A surface that mixes nonpolar patches with lysines and arginines poses a chemical problem: a binder must displace water from the former while leaving the charges adequately paired or solvated. Here that surface belonged to a 4Fe-4S ferredoxin iron-sulfur binding domain protein from Synergistota, and the binder was an antibody Fv. All structures and outcomes below were computed, and none was measured.

Target sequence: MAKGRINVLEEYCKSCGLCVAACPVKVLRISEKINSRGHRPVEQFKEGCIGCAMCATSCPDAAIEVFKVVEG

Starting Fv: VH: EVQLVESGGGLVQPGGSLRLSCAASGFTTKYYFLHWVRQSPGKGLEWVARIVPVNGITRYADSVKGRFTISADTSKNTAYLQMNSLRAEDTAIYYCSREDLMEPQYFDYWGQGTLVTVSS VL: DIQMTQSPILLSASVGDRVTITCRASQDIGDDVAWYQQRTNGSPRLLIYSASSLESGVPSRFSGSRSGTDFTLTISSLQPEDIADYYCQQGYRTPETFGAGTKVEIK

In silico complex, binder last:
Amino acid sequence: MAKGRINVLEEYCKSCGLCVAACPVKVLRISEKINSRGHRPVEQFKEGCIGCAMCATSCPDAAIEVFKVVEG
Amino acid sequence: EVQLVESGGGLVQPGGSLRLSCAASGFTTKYYFLHWVRQSPGKGLEWVARIVPVNGITRYADSVKGRFTISADTSKNTAYLQMNSLRAEDTAIYYCSREDLMEPQYFDYWGQGTLVTVSS
Amino acid sequence: DIQMTQSPILLSASVGDRVTITCRASQDIGDDVAWYQQRTNGSPRLLIYSASSLESGVPSRFSGSRSGTDFTLTISSLQPEDIADYYCQQGYRTPETFGAGTKVEIK
């Protein structure tokens, strides 16, 4: 089963929303948090990431890391 | 006060072109995507296109790819839908709507709509 | 595309009645459903998002629920101002798709 996980480097995120637009399974949103630079970082808000890395590829600030989940 | 105001609808012959405008006000577009959704008696509500206002990245329904172009002018807070090669099945009320990126997947505000009629 | 099958097409009820509208998704879509109200000559208005969350400013007589791929909009006590068309919408995948609508009228 292809599954994925994301890690958001919150201090790099500038709330542009490009990763939200790019996610084919729509698991990302802009969070209510505020990082130290005054931006609302993106977050995964539900299950279903497939590890496709479309979000990371689309991010102009390199704020997203994507991992394949190995069944444990 | 949030406003989305569509304009540019009208009567056009098949194969013709029309440009719709959606003037947005009362909110910051930073946290929203803008969409076109149309409504017709035959097909009901149908999503058409989306734009990311900050950089112009777009997505289209298969039924309109290659014929319609969504664009935005952030200095005017306005989105556009250029419709080319119009067909009878494009006849609909066209709504501009917004998607809140803090509660995505849904359209939390819709304009009043503008009617497009494609007929000989 | 994900199909949203909405029923009934027409619902006639009396003021004060409990009204239930159902929408069935063609596949598992989690809670990714919204409900909209559209009054005559009006545009859609978001009522419910995430299957059961009430949008700000929407009366508490509106509620939503999910059982598997079946989604329900309920009006606990129908009011005259609730005469409208109602639509479900899936937000699980692009293209977002809508039910065919339910016309609610007073009998």
């Amino acid at each position: 089963m292809a599954k994925g996980r994301i890690n958001v480097l919150e201090e790099y995120c500038k709330s542009c929303g490009l990763c939200v637009a790019a996610c084919p399974v729509k698991v990302l949103r802009i969070s209510e948090k505020i990082n130290s630079r005054g931006h609302r970082p993106v977050e995964q808000f539900k299950e279903g990431c497939i590890g496709c890395a479309m979000c990371a590829t689309s991010c102009p600030d390199a704020a997203i890391e994507v991992f394949k989940v190995v069944e444990g | 006060e949030v406003q989305l105001v569509e304009s540019g609808g009208g009567l056009v012959q098949p194969g013709g072109s029309l440009r719709l405008s959606c003037a947005a006000s009362g909110f910051t577009t930073k946290y929203y995507f803008l969409h076109w959704v149309r409504q017709s008696p035959g097909k009901g509500l149908e999503w058409v296109a989306r734009i990311v206002p900050v950089n112009g990245i777009t997505r289209y329904a298969d039924s309109v790819k290659g014929r319609f172009t969504i664009s935005a002018d952030t200095s005017k807070n306005t989105a556009y839908l250029q419709m080319n090669s119009l067909r009878a099945e494009d006849t609909a009320i066209y709504y501009c709507s917004r998607e809140d990126l803090m509660e995505p997947q849904y359209f939390d505000y819709w304009g009043q709509g503008t009617l497009v009629t494609v007929s000989s | 595309d994900i199909q949203m099958t909405q029923s009934p097409i027409l619902l006639s009820a009396s003021v004060g009645d409990r009204v239930t509208i159902t929408c069935r998704a063609s596949q598992d879509i989690g809670d990714d459903v919204a409900w909209y109200q559209q009054r005559t000559n009006g545009s859609p208005r978001l009522l419910i998002y995430s299957a059961s969350s009430l949008e700000s400013g929407v009366p508490s007589r509106f509620s939503g629920s999910r059982s598997g791929t079946d989604f329900t909009l309920t009006i606990s006590s129908l009011q005259p101002e609730d005469i409208a068309d109602y639509y479900c919408q899936q937000g699980y995948r692009t293209p977002e798709t809508f039910g065919a609508g339910t016309k609610v009228e007073i009998k």

Numbering is sequential along each chain. Antibody residues are marked heavy or light, and each candidate was compared with the incumbent, the best design up to that point.

## Light Gly91→Leu + Arg93→Lys

In CDR-L3, light Gly91 grazed target Lys26, while light Arg93 brushed target Pro24 and Lys26. The pair was computed to be strongly unfavorable. No reliable binding pose emerged. Leucine may have crowded a spot suited to glycine, but the two substitutions could not be separated.

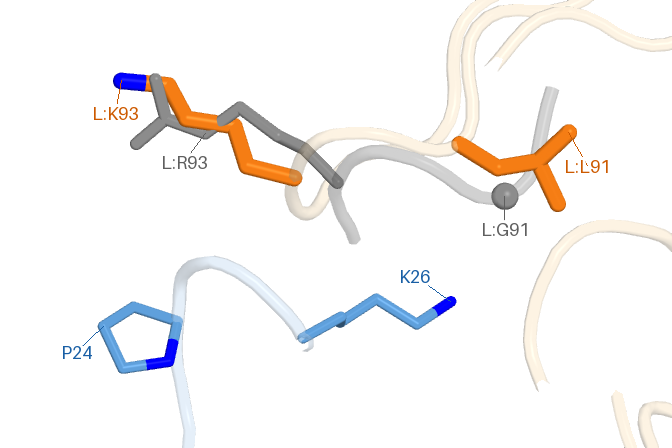
Light Gly91→Leu + Arg93→Lys near target Pro24 and Lys26, with old side chains gray, new ones orange and target residues blue. Here and below, any dashes link polar atoms that lie close in one sampled model; the text goes by what most predictions agree on, which may be fewer bonds.

## Heavy Ile57→Phe

Heavy Ile57, in CDR-H2, made only glancing contact with target Leu18. Its replacement was computed to be favorable, and this candidate became the incumbent. The phenylalanine found no consistent partner, but heavy Lys30 gained a hydrogen bond to target His39, and heavy Tyr31 now rested against target Ser15. The benefit may have been indirect, through a shift in how the loops sat.

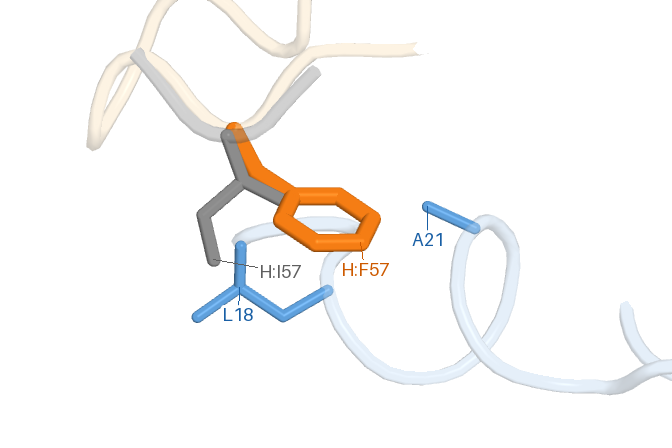
Heavy Ile57→Phe with target Leu18 and Ala21.

## Heavy Leu101→Arg + light Asp32→Asn

Heavy Leu101, in CDR-H3, lay against target Ile30 on a strand, and their backbones shared a hydrogen bond. Light Asp32, in CDR-L1, formed a salt bridge with target Lys46. Changing both was computed to be highly unfavorable, and the complex could not be modelled with confidence. Adding charge at a nonpolar contact or removing it from an ion pair could each have been responsible.

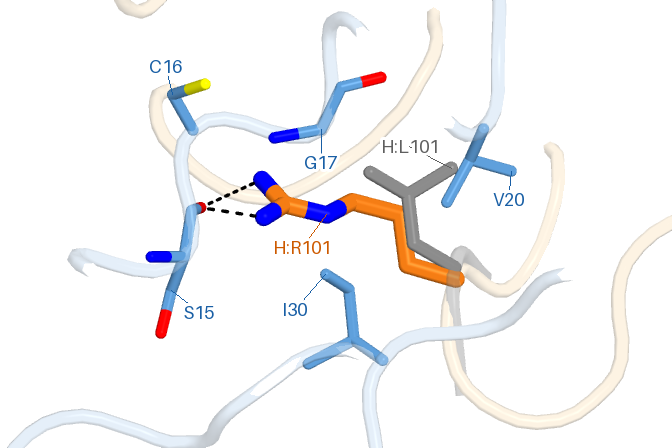
Heavy Leu101→Arg with target Ser15, Cys16, Gly17, Val20 and Ile30.

## Heavy Gln105→Asp

Heavy Gln105, in CDR-H3, leaned on target Lys26 and hydrogen-bonded to target Lys46. Aspartate was computed to be unfavorable here. It formed salt bridges with both lysines, but light Thr94 lost its hydrogen bond to target Lys26, and heavy Tyr31 left target Ser15. The new ion pairs perhaps failed to repay the cost of stripping water from a carboxylate.

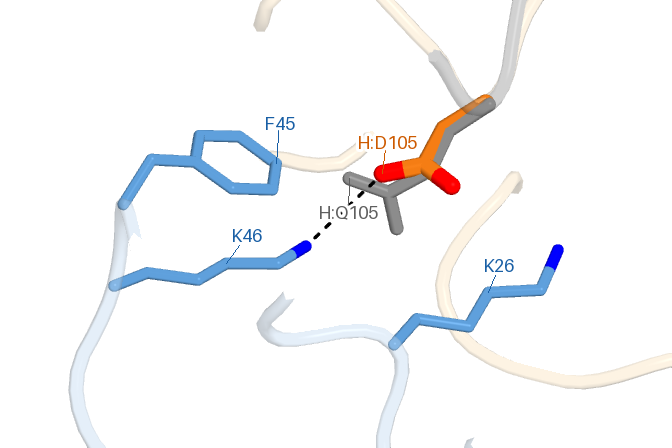
Heavy Gln105→Asp with target Lys26, Phe45 and Lys46.

## Heavy Lys30→Ala + Phe33→Ile

Within CDR-H1, heavy Lys30 hydrogen-bonded to target His39, and heavy Phe33 covered target Gly17, Val20 and Ala21. The computed effect was severely unfavorable, with no dependable pose. Isoleucine may have covered this short helical patch less well than a flat ring, though the lysine's removal could also have mattered.

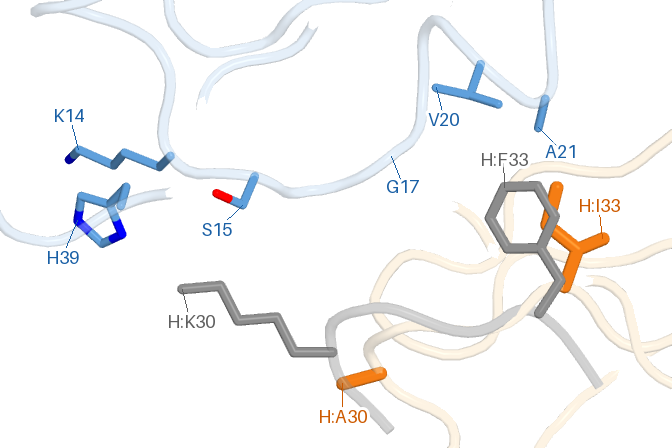
Heavy Lys30→Ala + Phe33→Ile with target Lys14, Ser15, Gly17, Val20, Ala21 and His39.

## Heavy Asn55→Ser

Heavy Asn55, in CDR-H2, sat against target Leu18. Shortening it was computed to be unfavorable. Serine kept that contact, but heavy Arg50 now lay near target Lys26. Repulsion between those positive charges, or thinner coverage of the leucine, might explain the decline.

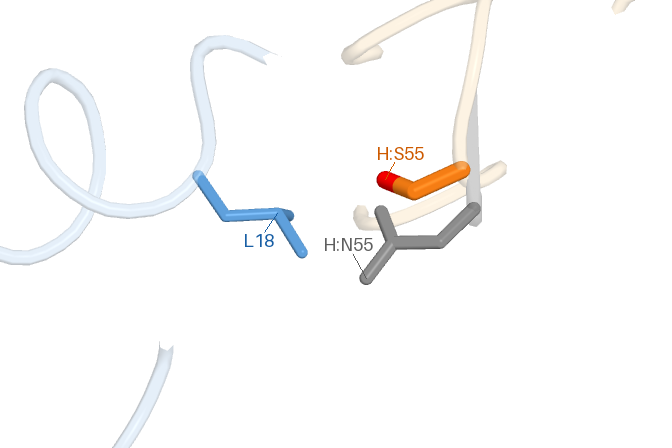
Heavy Asn55→Ser with target Leu18.

## Light Gly91→Asn

In the incumbent, the backbone of light Gly91 hydrogen-bonded to target Lys26. Asparagine was computed to be strongly unfavorable and left the pose uncertain. Taken with the earlier leucine candidate, this suggested that the position needed glycine's small size or backbone freedom.

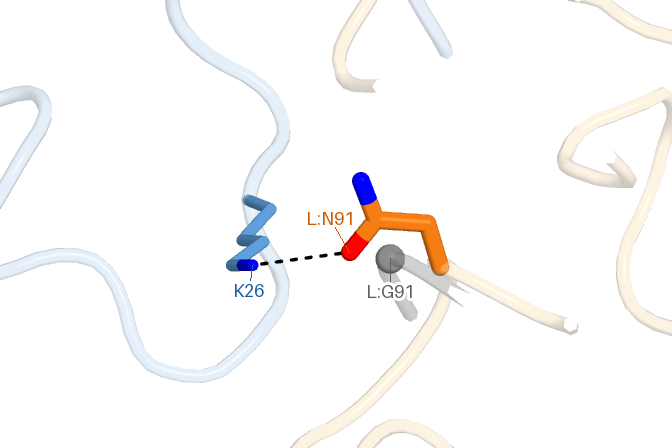
Light Gly91→Asn with target Lys26.

## Light Thr94→Val

Light Thr94, in CDR-L3, also hydrogen-bonded to target Lys26. Valine, similar in shape but lacking the hydroxyl, was computed to be unfavorable. It only skimmed the lysine, so the missing polar partner was the likely cost.

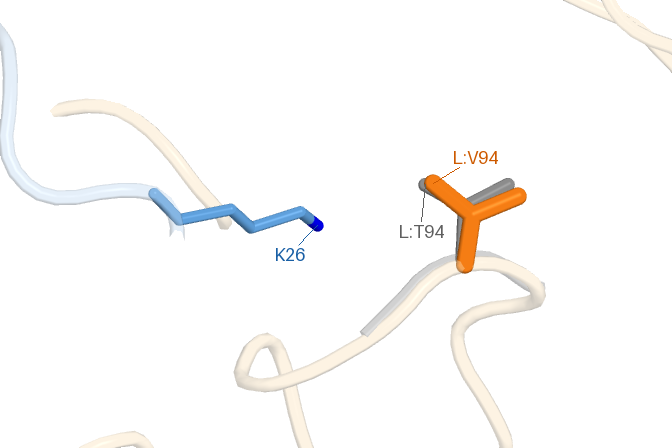
Light Thr94→Val with target Lys26.

## Heavy Met102→Gln + light Asp32→Glu

Heavy Met102, in CDR-H3, lay across target Ile30, Glu32 and Arg40, while light Asp32 paired with target Lys46. This candidate was computed to be markedly unfavorable.

The glutamine stayed on target Ile30 and hydrogen-bonded to target Arg40 and the Ser31 backbone. The glutamate kept the salt bridge and also touched target Lys26. However, heavy Gln105 and light Gly91 lost their hydrogen bonds to the lysines, and heavy Pro104 contacted target Val20 while heavy Phe33 no longer did. The interface seemed to have shifted, though neither substitution could be blamed alone.

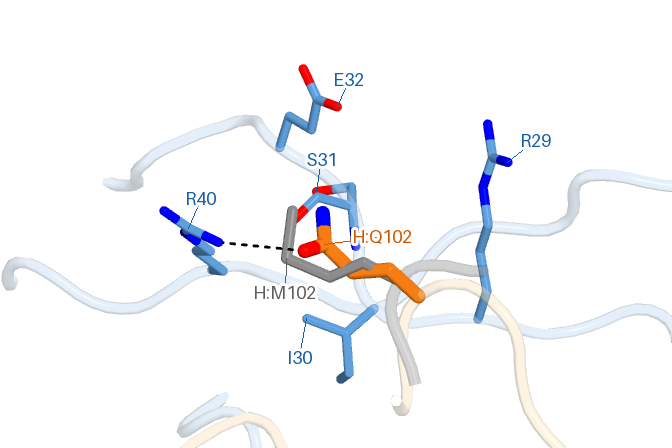
Heavy Met102→Gln with target Arg29, Ile30, Ser31, Glu32 and Arg40.

## Heavy Tyr31→Ile + Arg50→Leu

Heavy Tyr31, in CDR-H1, contacted target Ser15, Ile30 and Arg40, and heavy Arg50, in CDR-H2, rested on target Ala21. Together the substitutions were computed to be unfavorable. Isoleucine kept target Ser15 and Ile30 but missed Arg40, leucine made no lasting contact, and heavy Lys30 lost its bond to target His39. The shorter side chains probably lacked reach.

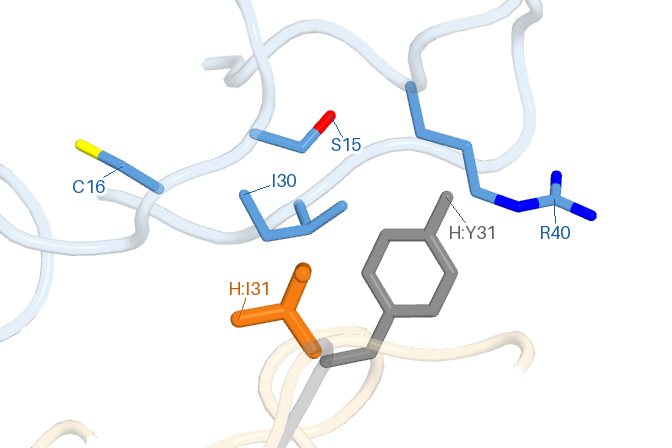
Heavy Tyr31→Ile with target Ser15, Cys16, Ile30 and Arg40.

## Heavy Leu101→Phe

This substitution changed only the leucine that met target Ile30 through both side chain and backbone. It was computed to be highly unfavorable, and no credible pose was found. Since phenylalanine is also nonpolar, size or shape was the probable obstacle.

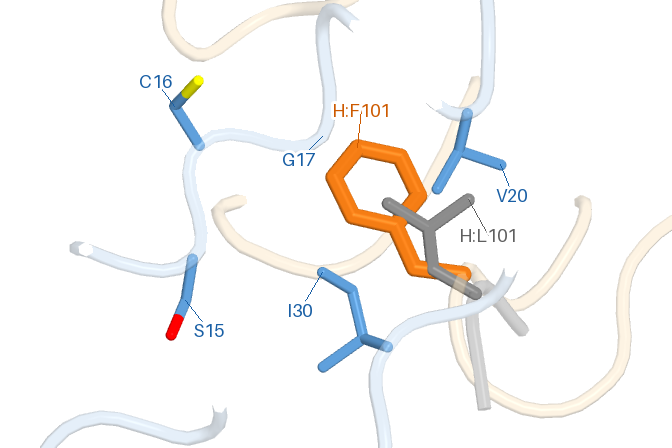
Heavy Leu101→Phe with target Ser15, Cys16, Gly17, Val20 and Ile30.

## Heavy Tyr31→Phe + Gln105→Leu

Heavy Tyr31 spanned target Ser15, Ile30 and Arg40, and heavy Gln105 engaged target Lys26 and Lys46. The combination was computed to be favorable and became the incumbent, retaining heavy Phe57.

Heavy Phe31 touched only target Ile30, while heavy Leu105 nestled against target Lys26 and Phe45. Heavy Lys30 traded target His39 for Ser15, heavy Phe33 left target Gly17, and light Thr94 lost its bond to target Lys26. Nonpolar contact with the target's ring and the lysine's hydrocarbon stem may have outweighed the lost hydrogen bonds, but this pair alone could not assign credit.

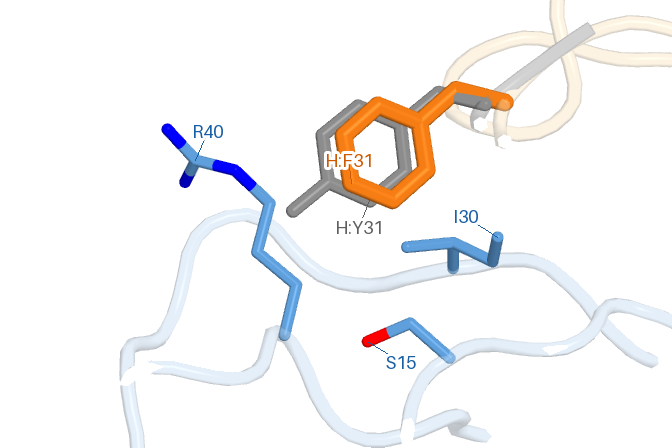
Heavy Tyr31→Phe with target Ser15, Ile30 and Arg40.

## Heavy Leu101→Arg + light Asp32→Tyr

Heavy Leu101 still met target Ile30, and light Asp32 still paired with target Lys46. Replacing them was computed to be severely unfavorable, leaving no trustworthy pose. Arginine's bulk and charge or the lost salt bridge could each account for this.

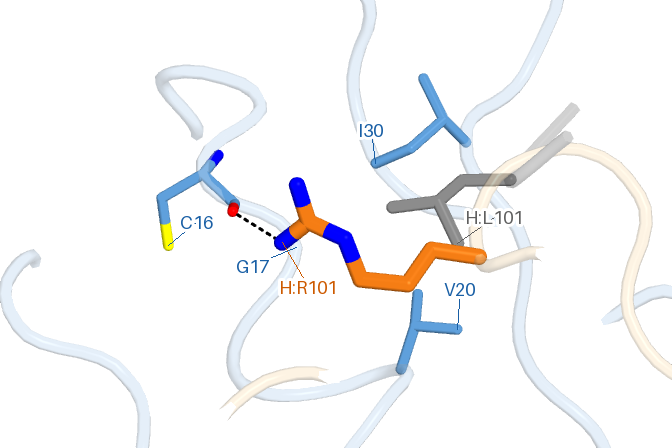
Heavy Leu101→Arg with target Cys16, Gly17, Val20 and Ile30.

## Heavy Leu101→Tyr

Here tyrosine alone replaced the leucine beside target Ile30. The computed result was strongly unfavorable. Tyrosine kept the backbone hydrogen bond and contacted target Cys16, Gly17 and Ile30, but heavy Lys30 came away from target Ser15 and heavy Phe31 from target Ile30. The larger side chain apparently displaced CDR-H1, consistent with a size limit that phenylalanine and arginine also exceeded.

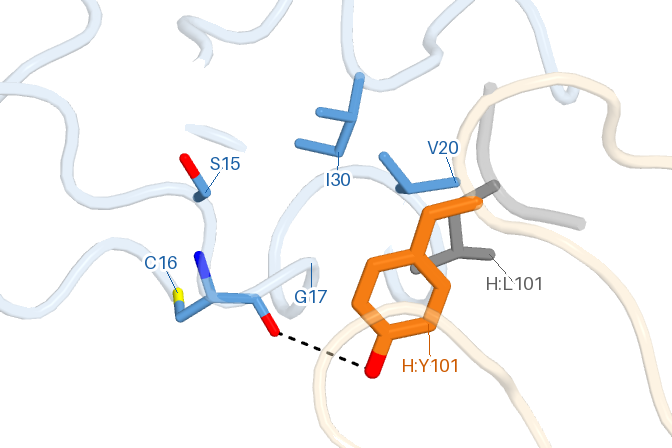
Heavy Leu101→Tyr with target Ser15, Cys16, Gly17, Val20 and Ile30.

## Heavy Leu105→Gln

Heavy Leu105 lay against target Lys26 and Phe45. Restoring glutamine, with heavy Phe31 kept, was computed to be markedly unfavorable. The hydrogen bonds from heavy Gln105 to target Lys46 and from light Thr94 to target Lys26 returned, and heavy Val54 met target Leu18, but this position lost target Phe45. The reversion isolated leucine's value in this background, probably arising from nonpolar packing. It established no benefit for heavy Phe31.

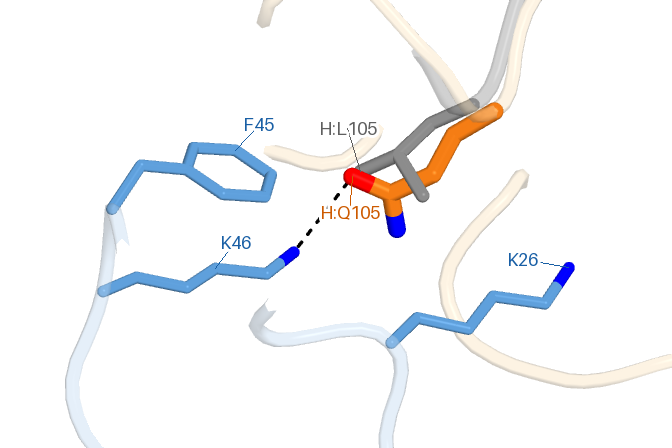
Heavy Leu105→Gln with target Lys26, Phe45 and Lys46.

## What the predictions favored

The best design carried heavy Tyr31→Phe + Ile57→Phe + Gln105→Leu. It was computed to be far more favorable than the start, with a confidently modelled interface in which heavy Phe57 now touched target Ala21.

Final Fv: VH: EVQLVESGGGLVQPGGSLRLSCAASGFTTKFYFLHWVRQSPGKGLEWVARIVPVNGFTRYADSVKGRFTISADTSKNTAYLQMNSLRAEDTAIYYCSREDLMEPLYFDYWGQGTLVTVSS VL: DIQMTQSPILLSASVGDRVTITCRASQDIGDDVAWYQQRTNGSPRLLIYSASSLESGVPSRFSGSRSGTDFTLTISSLQPEDIADYYCQQGYRTPETFGAGTKVEIK

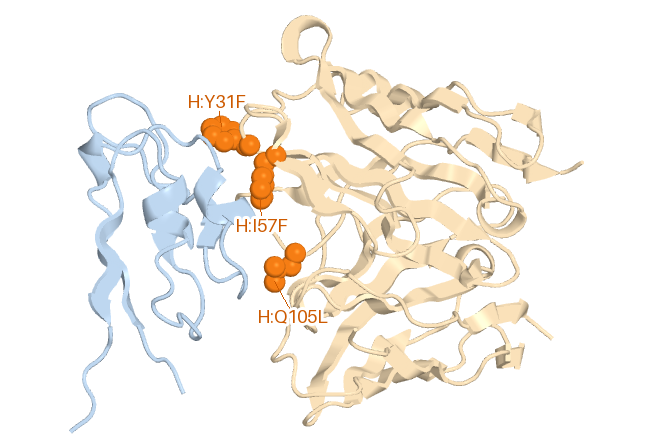
The final complex, with the target pale blue, the binder pale orange and side chains that differ from the start as orange spheres.

The predictions favored closely fitted nonpolar side chains in CDR-H3: heavy Leu101 on target Ile30, with their backbones hydrogen-bonded, and heavy Leu105 on target Lys26 and Phe45. Along the target's helical patch, they preferred phenylalanine at heavy 57 and asparagine over serine at heavy 55. Heavy Phe31, Phe33, Arg50, Met102 and Pro104 also carried the interface, though none was tested alone.

The light chain supplied polar partners for the target's lysines, with light Asp32 pairing with target Lys46, and light Glu96 and the light Gly91 backbone with target Lys26. The predictions argued against larger residues at heavy 101, a side chain at light 91, valine in place of light Thr94, and polar or acidic residues at heavy 105, even when those made extra hydrogen bonds or salt bridges.